# Editing a minibinder against a MacB-like periplasmic core domain

A phenylalanine on one of the target's β-strands offered its aromatic ring to several binder side chains at once. The target was a bacterial MacB-like periplasmic core domain-containing protein, and the binder was a 68-residue minibinder. All structures and binding outcomes here came from computation, and none was measured.

Target sequence: MIGTAFISNLYRRIYPEKLSKETAQAEMSPVILCGRMSVPGEIDAQFNEAYNNERLPECLKIPGYIRNRRFEAVRGEPKYTTVHEMESVDVWKSEGWDNWRTMVTPVWNSLIRGQMVHAEGSPAVFRRIFPA

Starting binder: MEERLVTRSVLFAELGGDPNLHLQITPITDPDDPDVEYIKLSFIRVKSDEELRELIEEAKREREEAEA

Co-folded model of the target and the binder:
């Protein structure tokens, strides 16, 4: 009543395919960056491969970065969502994050970056407000 | 013995964004299979304390006028 939802999407995790019970049960981090995006269907396979193998593993080298998960829409849009979990806002403001954001990698830069489209309001950084 | 799928909403506010626009993430997981995970992802617009206070005051005035 006090709040109204105006977007409600259902996503299924597609990356990583396997998680330990500890990771799967871990509380979501205090800070996240959420990217919501689409790509043309003809590069869908290349997008997934490059994201999973070229881009996302490099995030894990950033001090204070915790983990990432990618999801595919079962219902709603855009088709893809990535949740980056961070220990604090300092990770997002760090040199490590800036280096990763601008990193040049083969398929990502030659094929994906020019064709991937972020939904309105994406990417964006969020702070957890519940549970505190 | 049997456990239901675990669902507990986590609420977020965008840094530097509208404080009354919340991202709600509701993980839907199977405690016996960590490889299965869904999330319900919603954007929720909530009223501020100021807006709520204004609504309450208006309702009070309308009630008092109706009773006069």
């Amino acid at each position: 009543m006090i709040g109204t939802a105006f977007i409600s999407n259902l996503y299924r995790r597609i990356y990583p395919e396997k998680l330990s019970k500890e990771t799967a049960q871990a509380e979501m981090s205090p800070v996240i960056l959420c990217g919501r995006m689409s790509v043309p269907g003809e590069i869908d396979a290349q997008f997934n491969e490059a994201y999973n193998n070229e881009r996302l593993p490099e995030c894990l080298k950033i001090p204070g970065y915790i983990r990432n998960r990618r999801f595919e829409a079962v219902r709603g849009e855009p088709k893809y969502t990535t949740v980056h979990e961070m220990e604090s806002v300092d990770v997002w403001k760090s040199e490590g994050w800036d280096n990763w954001r601008t990193m040049v990698t083969p398929v990502w830069n030659s094929l994906i970056r020019g064709q991937m489209v972020h939904a309105e309001g994406s990417p964006a950084v969020f702070r957890r407000i519940f549970p505190a | 013995m049997e456990e239901r799928l675990v669902t507990r909403s986590v609420l977020f506010a965008e840094l530097g964004g509208d404080p009354n626009l919340h991202l709600q993430i509701t993980p839907i997981t199977d405690p016996d299979d960590p490889d299965v995970e869904y999330i319900k992802l919603s954007f929720i617009r909530v009223k501020s304390d100021e807006e709520l206070r204004e609504l309450i005051e208006e309702a009070k005035r309308e009630r008092e006028e109706a009773e006069a």

The binder's first strand paired with the target strand carrying that phenylalanine, F126, while its third strand ran along the target from T4 to R13. Each mutant was built from and compared with the baseline, the best design up to that point.

## 1. Position 45

R to K at position 45 was predicted to leave binding about the same. This third-strand residue kept its backbone hydrogen bond to target T4, which needs no particular side chain, and added contact with target F6. The starting design remained the baseline.

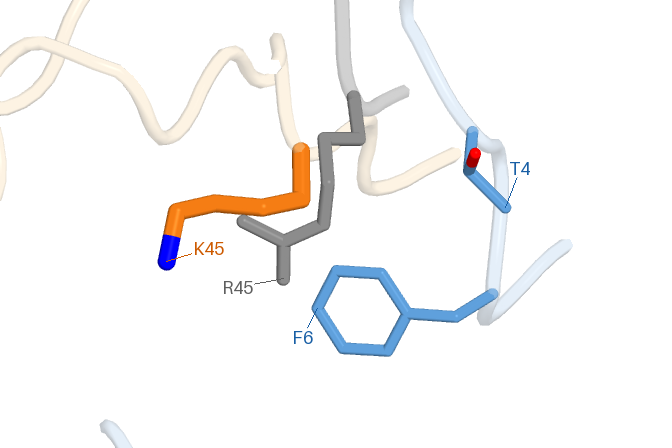
R to K at position 45 near target T4 and F6, with the old side chain gray, the new one orange and target residues blue. The close-ups each come from a single predicted structure, whose polar contacts are dashed; the description keeps to bonds found in a majority of the models.

## 2. Position 23

L to F at position 23 had a neutral predicted effect and was not kept. On the second strand, leucine had rested against target F126. The larger ring also reached target C34, so there seemed to be room for it but little to gain.

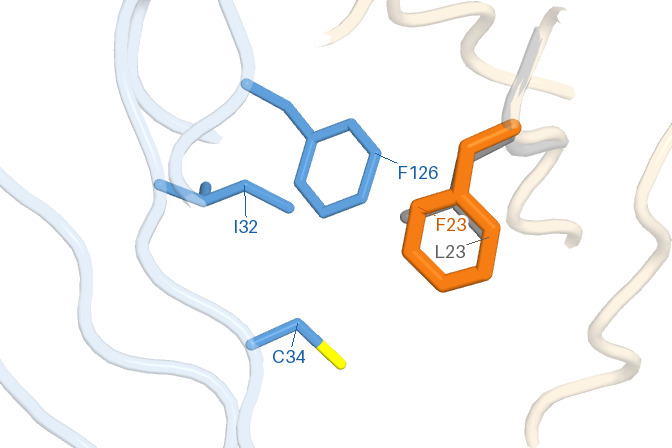
L to F at position 23, with target I32, C34 and F126.

## 3. Position 11

L to Q at position 11 made no appreciable difference to predicted binding, and leucine stayed. Glutamine preserved the first strand's backbone bonds to target I129 and F130, while trading packing against F130 for contact with target M1. The intact strand pairing may explain why a polar residue was tolerated.

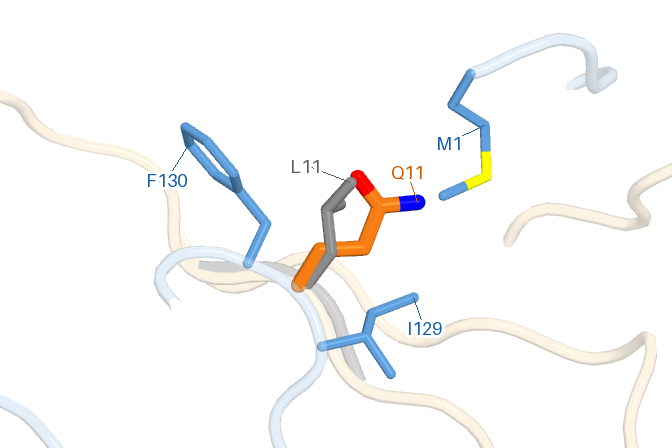
L to Q at position 11, with target M1, I129 and F130.

## 4. Positions 35, 41 and 44

D to L at position 35, L to R at 41 and I to R at 44 were together predicted to weaken binding greatly, and were discarded. The mutant could not be placed reliably on the target. In the baseline, loop residue D35 had formed a salt bridge with target K18. On the third strand, L41 had touched target Y11 and R36, and I44 target G3 and A5. Losing the charge pair or crowding arginines into these spots could each have been responsible.

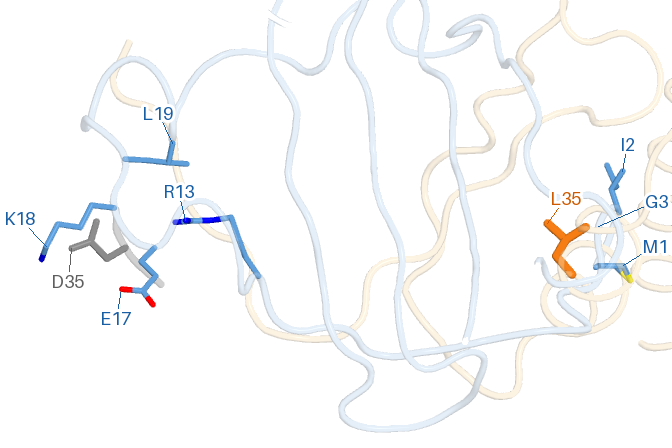
D to L at position 35, with the mutant overlaid on the baseline pose beside target R13, E17, K18 and L19.

## 5. Positions 10, 12 and 13

V to Q at position 10, F to G at 12 and A to M at 13 were predicted to diminish binding and were dropped. On the first strand, Q10 gained a hydrogen bond to the backbone of target M28, and M13 kept alanine's contacts. Binder F12 had nestled among target M28, I32, F126, R127 and R128, whereas glycine only grazed the site. The missing ring was the likeliest cause, though it was not isolated here.

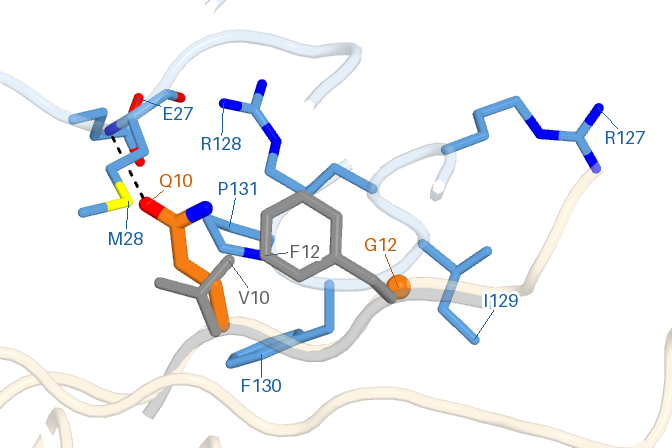
F to G at position 12 and V to Q at 10, with target M28, R127, R128 and P131.

## 6. Position 31

With P to L at position 31, predicted binding was essentially unchanged, as was the baseline. Either side chain in this loop merely brushed target K21 and Q25, probably too lightly to matter.

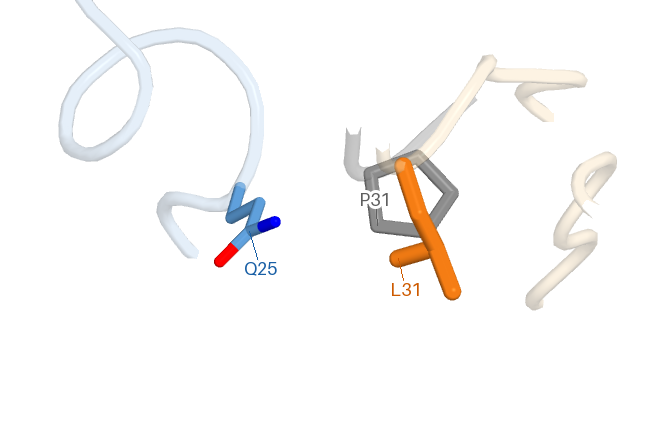
P to L at position 31, with target Q25.

## 7. Position 12

F to Q at position 12 was predicted to weaken binding sharply and was rejected. Glutamine made no consistent contact with the target, and neighbouring binder L11 lost its backbone bond and packing with target I129. This lone edit suggested that the ring anchored the first strand in a largely nonpolar pocket poorly suited to an amide.

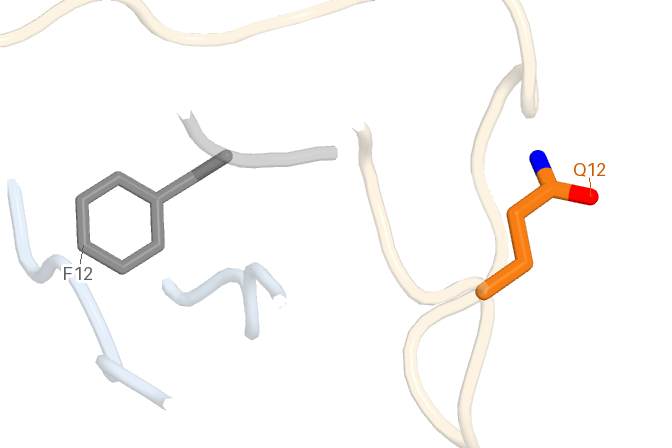
F to Q at position 12, with the old binder overlaid on the new pose and no target residue near enough to draw.

## 8. Positions 11, 12 and 34

For L to V at position 11, F to R at 12 and P to I at 34, the predicted effect was negative, and none was kept. V11 retained leucine's contacts, while loop residue I34 exchanged target L19 and S20 for A24. Binder R12 hydrogen-bonded to the backbone of target S29 and P30, but lost M28 and brought positive charge close to target R128. Repulsion and poorer pocket filling may have outweighed the new bonds.

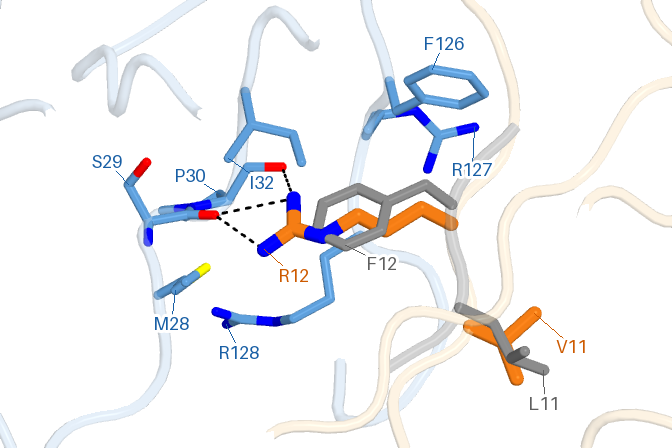
F to R at position 12 and L to V at 11, with target M28, S29, P30, I32, F126 and R128.

## 9. Position 11

L to Y at position 11 was predicted to boost binding, and this mutant became the baseline. Tyrosine met the same target residues, I129 and F130, so its own contacts did not explain the gain. Elsewhere, binder V10 reached target M28, and helix residues E51 and L52 reached target I2 and I129 respectively, hinting that the binder had settled differently.

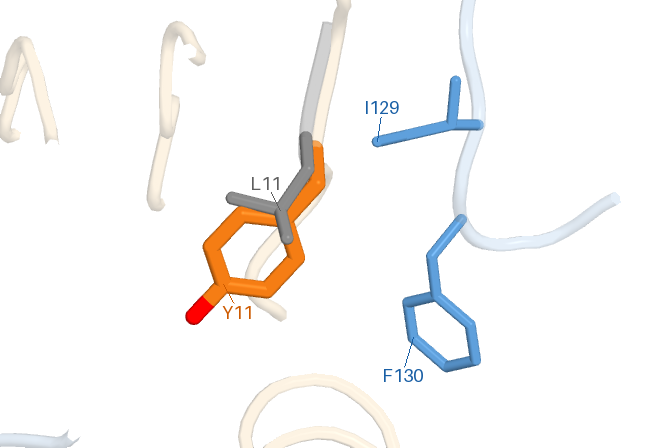
L to Y at position 11, with target I129 and F130.

## 10. Positions 39, 51 and 54

I to T at position 39, E to F at 51 and E to L at 54 were predicted to diminish binding and were set aside. The smaller, more polar T39 kept its third-strand backbone bond to target Y11 and its contact with F71, but no longer packed against Y11. In the helix, F51 still touched target I2, while L54 lost that contact. Either loss might have contributed.

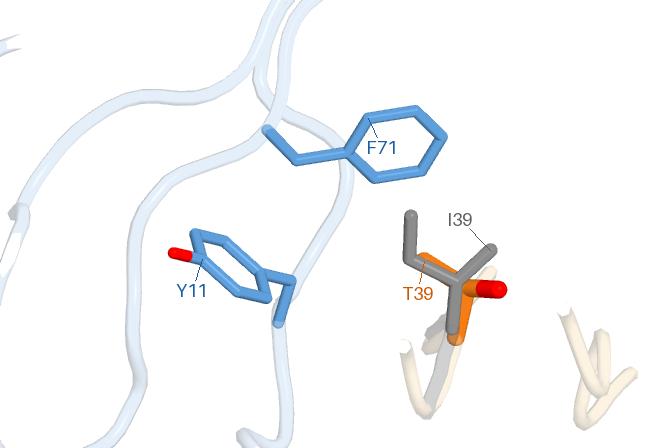
I to T at position 39, with target Y11 and F71.

## 11. Positions 11, 27 and 37

Y to L at position 11, P to L at 27 and E to L at 37 were predicted to strengthen binding, and all entered the baseline. The restored L11 kept tyrosine's partners. On the second strand, L27 lay against target M28, which proline had scarcely reached. On the third, L37 gave up glutamate's salt bridges to target R13 and R69, but kept its backbone bond to R13 and fitted among R13, L19, R69 and F71. Arginine's hydrocarbon stem can support such packing. Added nonpolar contact plausibly helped, although no single edit could be credited.

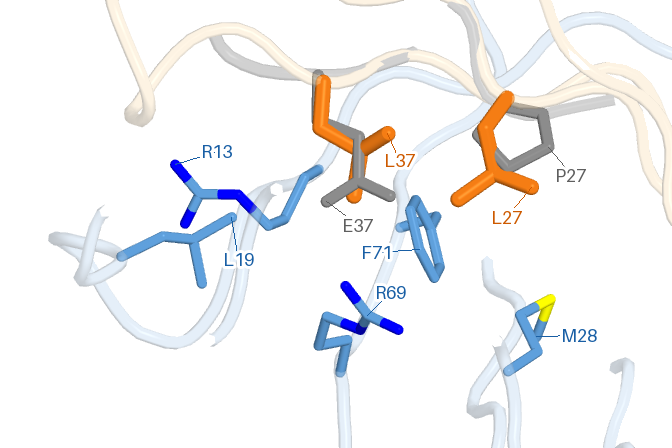
E to L at position 37 and P to L at 27, with target R13, L19, M28, R69 and F71.

## 12. Position 12

F to W at position 12 was predicted to bind about as well as the baseline, which stood. Tryptophan touched the same target residues as phenylalanine, suggesting that the pocket accepted a larger aromatic ring without rewarding it.

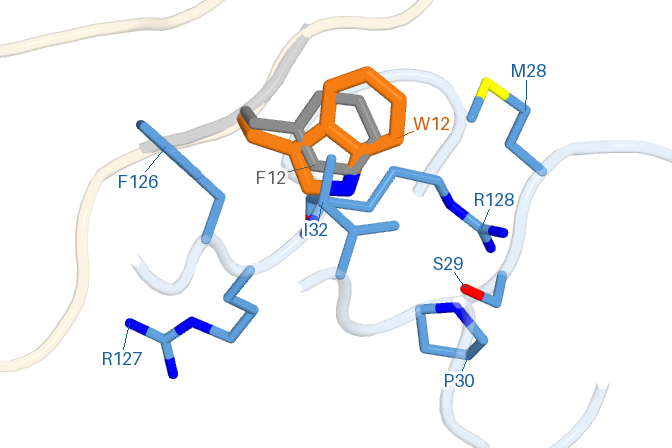
F to W at position 12, with target M28, I32, F126, R127 and R128.

## 13. Positions 12, 38 and 41

F to Q at position 12, Y to L at 38 and L to R at 41 had a strongly negative predicted effect and were discarded. No dependable binding arrangement emerged. On the baseline's third strand, Y38 had contacted target Y11, R12 and V74, and L41 target Y11 and T81. Glutamine at 12 had already been very costly alone, so the harm from the other edits remained unclear.

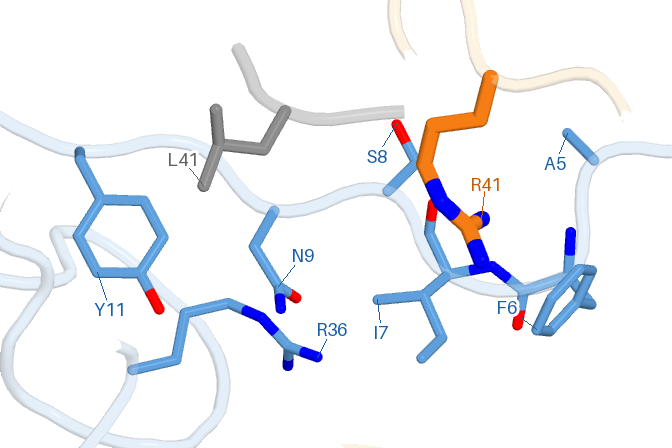
L to R at position 41, with the mutant overlaid on the baseline pose near target N9, Y11 and R36.

## 14. Positions 13, 15 and 37

A to R at position 13, L to I at 15 and L to E at 37 left predicted binding roughly level and were not adopted. Binder R13 added contact with target I129, and loop residue I15 lost target V89. E37 regained its salt bridges to target R13 and R69 but lost L19. Either the changes offset one another, or glutamate served about as well as leucine.

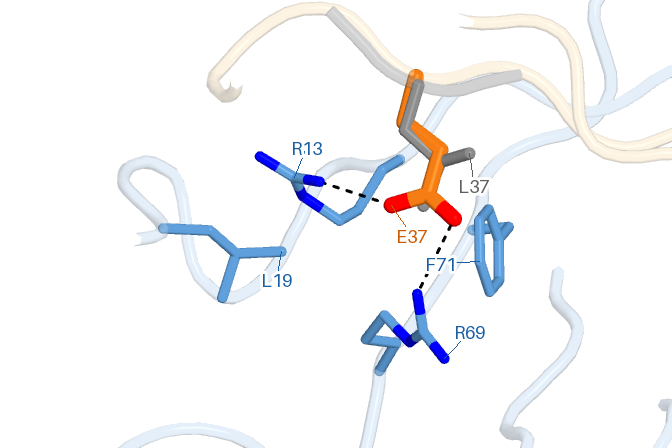
L to E at position 37, with target R13, L19, R69 and F71.

## 15. Positions 14, 39 and 51

E to V at position 14, I to Y at 39 and E to L at 51 were predicted to weaken binding, so the baseline held. They kept their respective contacts with target F126, F71 and I2, leaving no obvious local explanation. Binder D35 lost its salt bridge to target K18, a possible indirect cost, although binder R8 gained one with target E27.

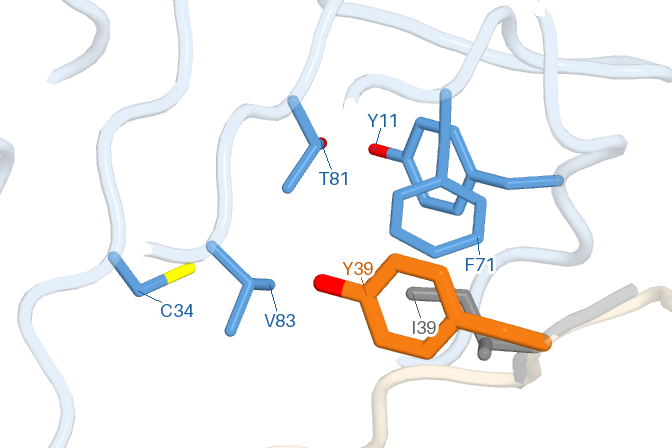
I to Y at position 39, with target Y11, C34, F71, T81 and V83.

## 16. Positions 37, 39 and 51

The predicted effect of L to F at position 37, I to Q at 39 and E to Y at 51 was neutral, and they were not kept. F37 extended to target A24, Q39 preserved isoleucine's contacts, and Y51 added target G3. Touching more of the target brought no evident advantage.

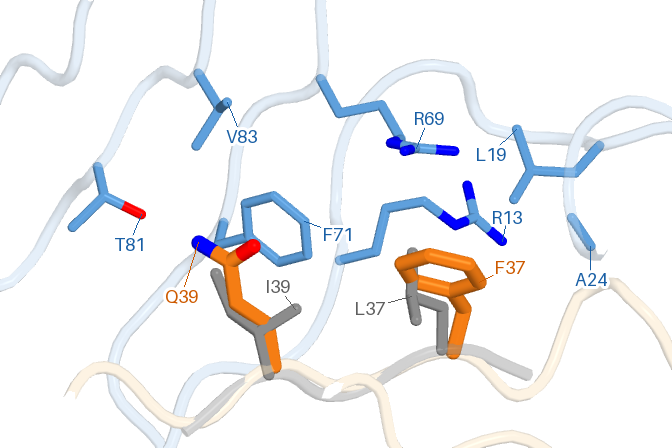
L to F at position 37 and I to Q at 39, with target R13, L19, A24, R69 and F71.

## What the predictions favored

Mutant 11 was the best overall, with a confidently modelled interface and much stronger predicted binding than the start. It differed from the start only by P to L at position 27 and E to L at 37.

Final binder: MEERLVTRSVLFAELGGDPNLHLQITLITDPDDPDVLYIKLSFIRVKSDEELRELIEEAKREREEAEA

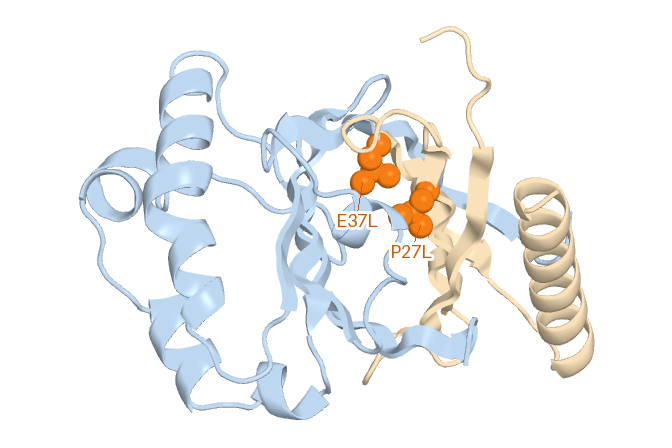
The final complex, with the target pale blue, the binder pale orange and side chains that differ from the start as orange spheres.

The modelled interface rested on backbone pairing, through binder positions 11, 13 and 15 along target V125 to F130, and positions 37, 39, 41, 43 and 45 along target T4 to R13. The clearest side-chain preference was for an aromatic ring, F or W, at position 12 beside target F126. Binder F43 also touched F126 but was never varied.

The predictions favored leucines at 27 and 37 as a pair, facing target M28 and F71 respectively, though E and F at 37 appeared in comparable mutants. Position 11 accepted L, Q or Y, with Y preferred over L in the starting design, and positions 23, 31 and 45 tolerated the edits tried.

The predictions argued most firmly against glutamine at 12. Glycine or arginine there, arginine at 41 or 44, leucine at 35, and threonine or tyrosine at 39 also merited caution, though each appeared only alongside other edits.